The surface this nanobody covers is a helix, a loop and neighbouring strands on the Toprim domain of DNA primase DnaG from Aeropyrum pernix. Every structure and outcome here is a model's prediction, and none has been checked at the bench.

Target: DTIIVVEGRSDVNTLLRYGYTNVIALGGAREKVPETIKRLAEQKKVILFVDGDRGGELILKNVLPQMKVDYVARAPE

Starting nanobody: QLQLVESGGGLVQAGGSMRLSCAASRNIRGLMMGWHRQAPGKQRELVAKIYEKYPYYADSVKGRFTISRDNTKNTVYLQMNSLKVEDTAVYYCAAKDSDPGDEYWGQGTQVTVSS

Folding the sequences together gives this model.
């Protein structure tokens, strides 16, 4: 009952290689989170996984006010 | 171990304002901090969350409540304006650590809005 939301498709592939499941990419919808993802966030626990640098900070700024996020995980970089 | 202590609750007339504080026993940087509330006979519900400087609000409080944090004082605030009788509840401060998934909760503070 947990989903991991990531920025892009390469992040999805990387997490799947390490054995994680239920990984969803934001893709090109960084400014406006799709309603389908917002609905999932109401039903499931959400981990928002972002890079620890400029790209990750922009995702936090845009996504956190739009949907319910339970945890934030930041990759070192 | 993280201990959370809420304060600032009390009685207020409808239309009024109140500010809640949540003091943490240690550094809160990197934690998802939040406020939840529970009215008599109802389930606890999310009011607001904040990660760093990025807040999120339940629809029922958007435009009326403001969550903020002061990391130097390890304190989280909830400014409540234009209060309604239906805002009456016990308000709980919560903290979630991303690494182990630990959740920490305060004891709650009563907010009563009279008409």
């Amino acid at each position: 009952d947990t989903i991991i939301v990531v920025e892009g498709r390469s992040d999805v592939n990387t997490l799947l290689r390490y054995g994680y499941t239920n990984v969803i990419a934001l893709g090109g919808a960084r400014e406006k989170v799709p309603e389908t993802i917002k609905r999932l966030a109401e039903q499931k626990k959400v981990i928002l996984f972002v890079d620890g640098d400029r790209g990750g900070e922009l995702i936090l700024k845009n996504v956190l006010p739009q949907m319910k996020v339970d945890y934030v995980a930041r990759a070192p970089e | 171990q993280l201990q959370l202590v809420e304060s600032g609750g009390g009685l207020v007339q409808a239309g009024g304002s109140m500010r809640l504080s949540c003091a943490a026993s240690r550094n809160i940087r990197g934690l998802m901090m939040g406020w939840h509330r529970q009215a008599p006979g109802k389930q606890r519900e999310l009011v607001a969350k904040i990660y760093e400087k990025y807040p999120y609000y339940a629809d029922s409080v958007k435009g009326r409540f403001t969550i903020s944090r002061d990391n130097t004082k390890n304190t989280v605030y909830l400014q409540m304006n234009s209060l309604k009788v239906e805002d009456t509840a016990v308000y709980y401060c919560a903290a979630k650590d991303s690494d182990p998934g630990d959740e920490y909760w305060g004891q709650g503070t009563q907010v009563t809005v009279s008409s």

Numbering is sequential along each chain, with no antibody scheme. Each mutant is built on and compared with the best design so far, the incumbent, and all mutations are in the binder.

Think of Y51->G/D97->E as a large downgrade to predicted binding. Y51 rests against target L60, L64 and V72, while D97 only grazes target Y71. The mutant cannot be placed reliably, plausibly because glycine leaves that hydrophobic patch uncovered, though either mutation could contribute.

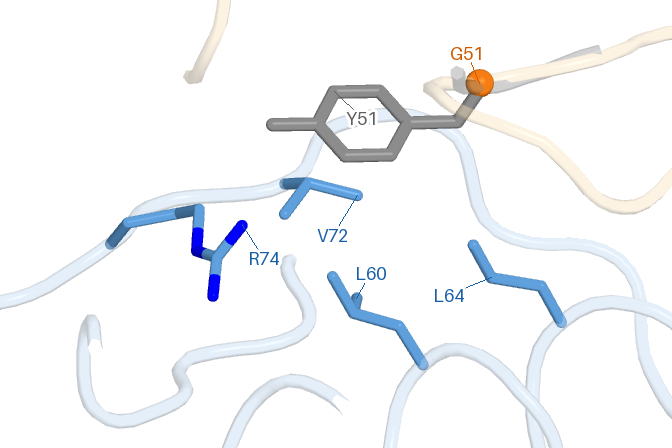
Y51->G overlaid on the incumbent's pose near target L60, L64, V72 and R74, with the old side chain gray, the new orange and target residues blue. Each close-up shows one of several predicted models, with close polar atoms joined by dashes; the text counts only contacts that most of the models share.

For G101->L, predicted binding improves, making this the incumbent. Glycine offers a backbone hydrogen bond to target Y71; leucine lies against both Y71 and I47, probably burying more nonpolar surface. Binder M32 and K96 also pick up packing against target D70, and binder S98 against target A73.

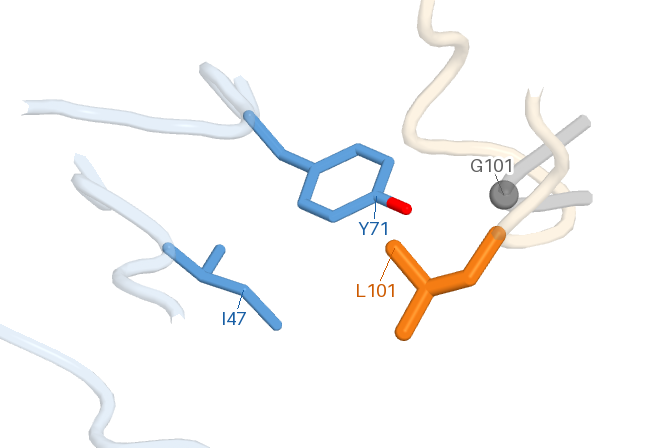
G101->L beside target I47 and Y71.

After E52->R/L101->S, the binder is expected to lose much of its affinity. E52 forms a salt bridge with target R74 but sits near the like-charged E57. Arginine reverses that charge, while serine removes the leucine covering target I47 and Y71. Without a dependable pose, the effects cannot be separated.

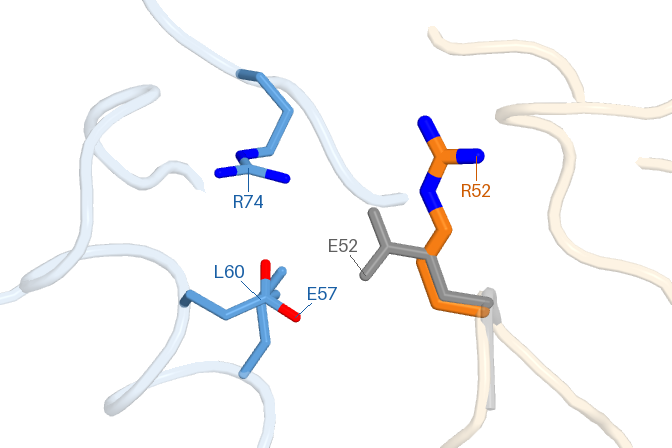
E52->R overlaid on the incumbent's pose near target E57, L60 and R74.

The predicted effect of K96->R/L101->S is weaker binding. Lysine's salt bridge to target D70 gives way to a hydrogen bond with its backbone, and the arginine approaches positively charged target K45. S101 makes no lasting contact, and binder S98 trades its contacts with target V72 and A73 for a backbone hydrogen bond to Y71.

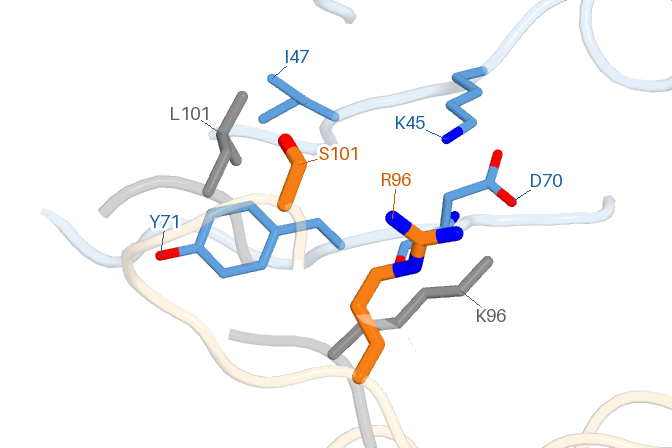
K96->R/L101->S with target K45, I47, D70 and Y71.

The modelled interaction of Y51->M/D102->Y loses a great deal of strength, and no reliable pose emerges. D102 only brushes target Y71. Methionine is hydrophobic but may not replace a broad ring against target L60, L64 and V72; the bulky new tyrosine could also interfere.

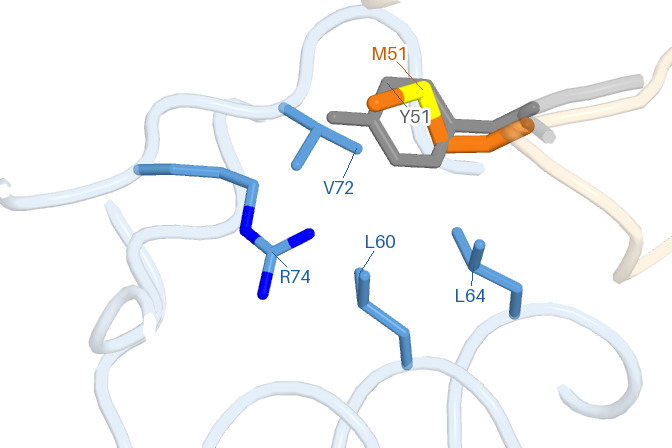
Y51->M with target L60, L64, V72 and R74.

Think of E52->R/K96->R as a predicted upgrade, and the new incumbent. Position 52 switches partners, now bridging to target E57 with R74 as its like-charged neighbour. R96 keeps the salt bridge to target D70 but comes close to K45, and binder M32 loses its contact with target D70. These mixed trades do not clearly explain the gain.

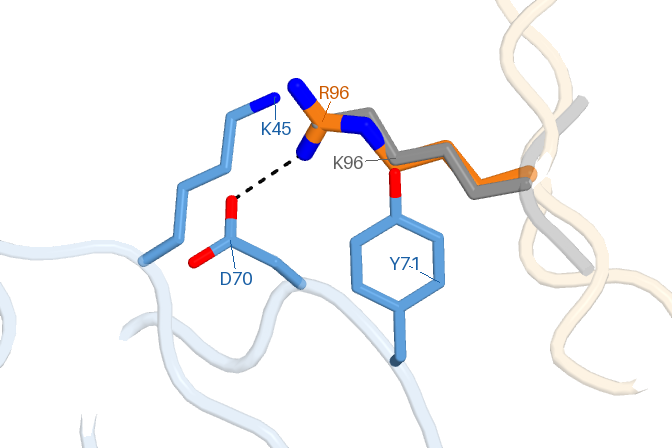
K96->R with target K45, D70 and Y71.

With Y51->R/E103->D, predicted binding deteriorates sharply and the pose becomes uncertain. Arginine would bring charge onto the target's hydrophobic L60, L64 and V72, and the shorter aspartate may struggle to keep E103's salt bridge to target K45.

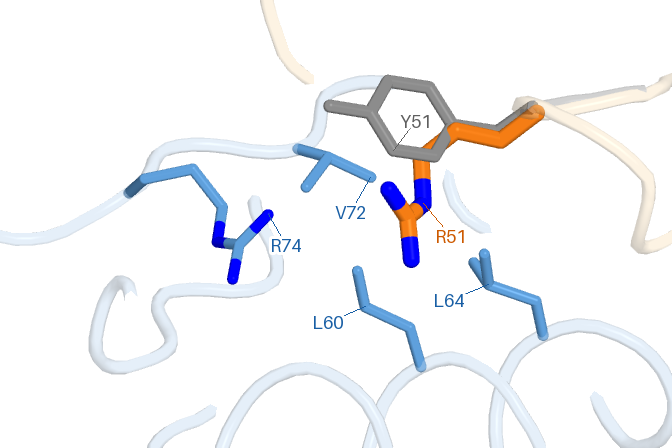
Y51->R overlaid on the incumbent's pose near target L60, L64, V72 and R74.

After R96->H/P100->N, the binder shows a computed gain in affinity, and both mutations carry forward. Histidine stays against target D70 and Y71, giving up the salt bridge but perhaps relieving repulsion from K45. Position 100 has no stable contact either way, though replacing proline may let CDR3 settle differently: binder L101 gains a backbone hydrogen bond to target Y71. Binder K49, meanwhile, loses one to the backbone of target V69.

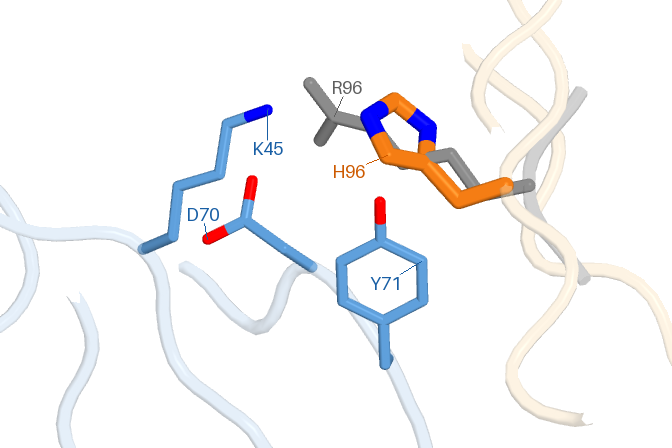
R96->H with target K45, D70 and Y71.

The expected effect of L101->D is far weaker binding, with no trustworthy pose. This single mutation isolates position 101. Leucine covers target I47 and Y71, and burying a short, charged carboxylate there presumably costs hydration while returning little packing.

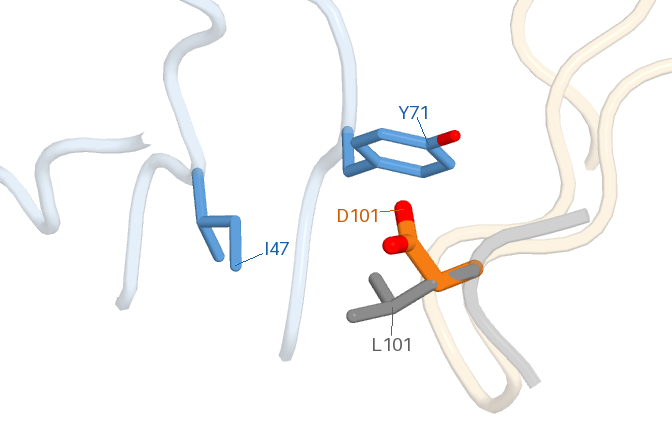
L101->D overlaid on the incumbent's pose near target I47 and Y71.

The predicted interaction of R52->K/L101->R is far weaker than the incumbent's, and its geometry is unresolved. Lysine could in principle keep R52's pairing with target E57. That makes the charge replacing leucine over target I47 and Y71 the likelier culprit, although it is not tested alone.

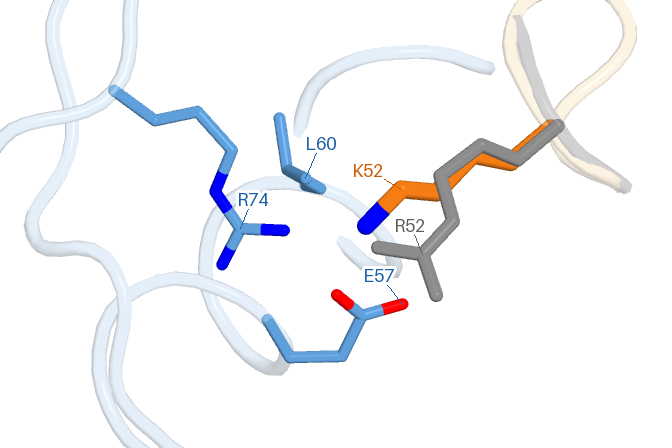
R52->K overlaid on the incumbent's pose near target E57, L60 and R74.

Think of R29->E/L101->S as a major downgrade in the model. Position 29 in CDR1 makes no consistent contact with either charge. Serine loses target I47 and only skims Y71. The salt bridge from binder E103 to target K45 also goes, as does packing by binder M32 and H96 against target D70, suggesting a wider loosening.

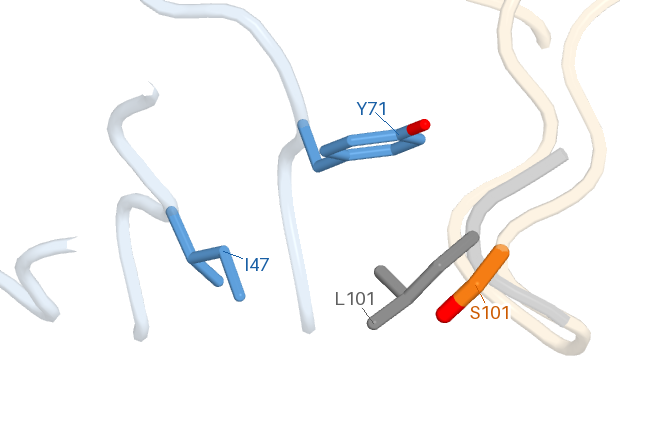
L101->S beside target I47 and Y71.

For Y56->N, computed binding deteriorates badly, leaving no convincing pose. This CDR2 tyrosine lies along target P65, Q66, M67 and K68, where the helix runs into the loop, and hydrogen-bonds to E42. Asparagine can form hydrogen bonds too, but probably lacks the necessary reach and flat surface.

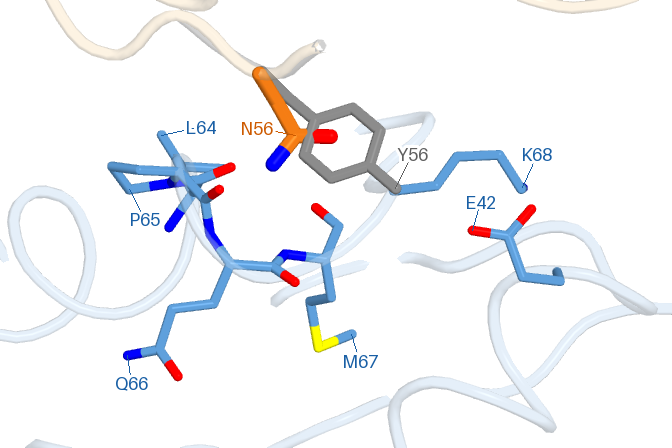
Y56->N overlaid on the incumbent's pose near target E42 and L64 through K68.

After H96->N/S98->A, affinity is expected to rise, and this becomes the incumbent. N96 keeps contact with target Y71 but lets go of D70. Alanine surrenders serine's hydrogen bond to the target V72 backbone and nestles against A73 as well as Y71, while binder K49 gains packing against target V69. A snug methyl may be worth more than that hydrogen bond, but neither mutation is isolated.

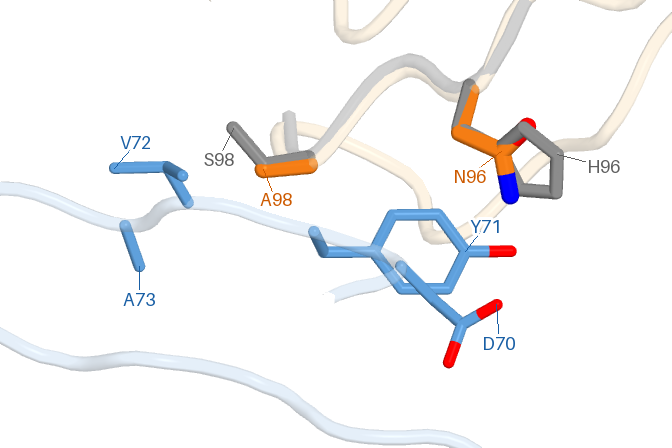
H96->N/S98->A with target D70, Y71, V72 and A73.

The predicted effect of N96->R/L101->S is much weaker binding, and the complex cannot be modelled with confidence. Both original residues touch target Y71. Since R96 is tolerated alongside leucine in an earlier incumbent, losing leucine's cover of target I47 and Y71 looks the more probable cause.

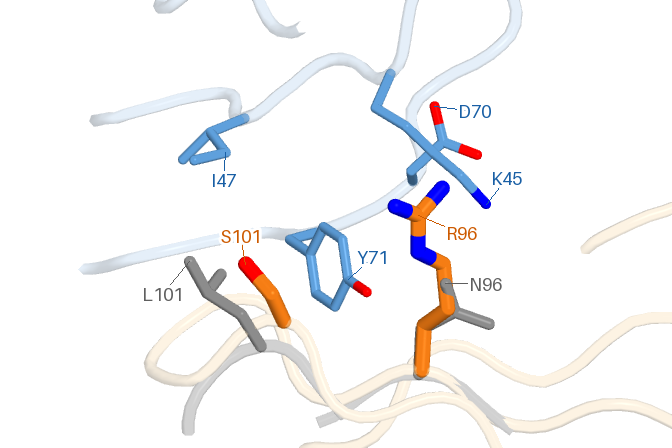
N96->R/L101->S overlaid on the incumbent's pose near target K45, I47, D70 and Y71.

The modelled interaction of Y54->K/N96->S weakens greatly, with no settled pose. Y54 lies on the target helix against E57, L60, K61 and L64, hydrogen-bonding to E57. Lysine might pair with target E57, but it lacks the ring and would sit near target K61. Serine may also weaken N96's contact with target Y71.

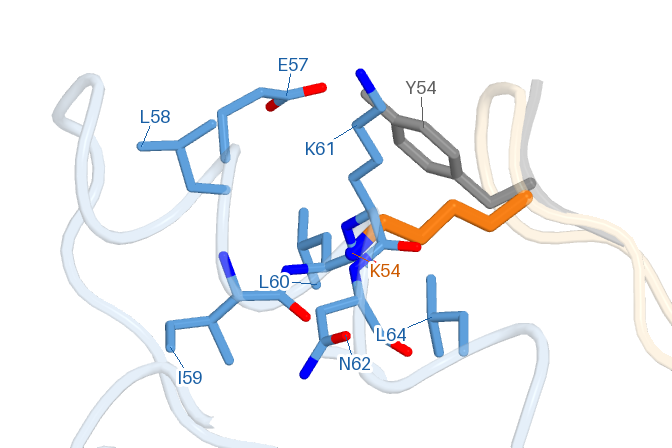
Y54->K overlaid on the incumbent's pose near target E57, L60, K61 and L64.

Think of M32->S/E103->Q as a downgrade to expected binding. M32 in CDR1 leans on target V69 and D70, whereas serine scarcely reaches D70. Neutral glutamine forfeits the salt bridge to target K45. Binder K49 also loses its bridge to target D70, and binder Y56 its contact with target P65, so both packing and charge pairing appear to suffer.

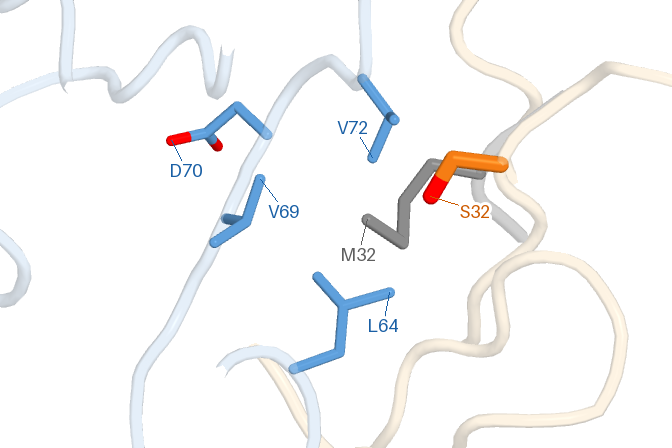
M32->S with target L64, V69, D70 and V72.

The best design overall is therefore E52->R/K96->N/S98->A/P100->N/G101->L, which has a confidently modelled interface and is predicted to bind far better than the start.

Final nanobody: QLQLVESGGGLVQAGGSMRLSCAASRNIRGLMMGWHRQAPGKQRELVAKIYRKYPYYADSVKGRFTISRDNTKNTVYLQMNSLKVEDTAVYYCAANDADNLDEYWGQGTQVTVSS

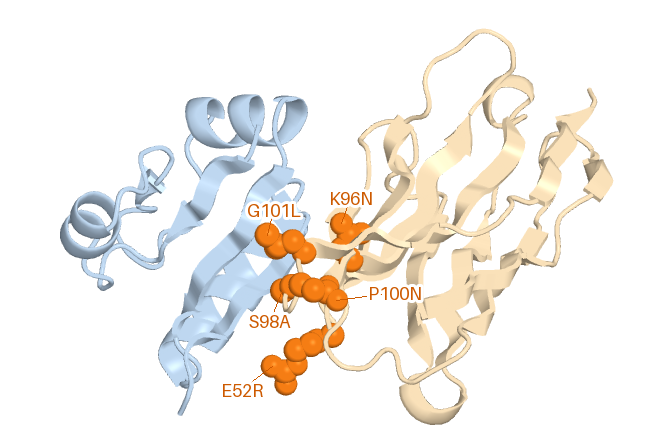
The final complex, with the target pale blue, the binder pale orange and side chains that differ from the start as orange spheres.

Against this target, the predictions favor tyrosines in CDR2: Y51 over target L60, L64 and V72, Y54 along the helix, and Y56 across the adjoining loop, though only Y56 is tested alone. In CDR3 they favor leucine at 101 against target I47 and Y71, the best-supported improvement. Compact, uncharged residues at 96 and 98 appear to suit the neighbouring strand, on the evidence of paired mutations.

Around that core, the favored design keeps M32 against target V69 and D70, plus salt bridges from binder K49, R52 and E103 to target D70, E57 and K45, respectively. The predictions argue against small polar or charged residues at 101, against trading those tyrosines for nonaromatic side chains, and against shrinking M32 while neutralizing E103.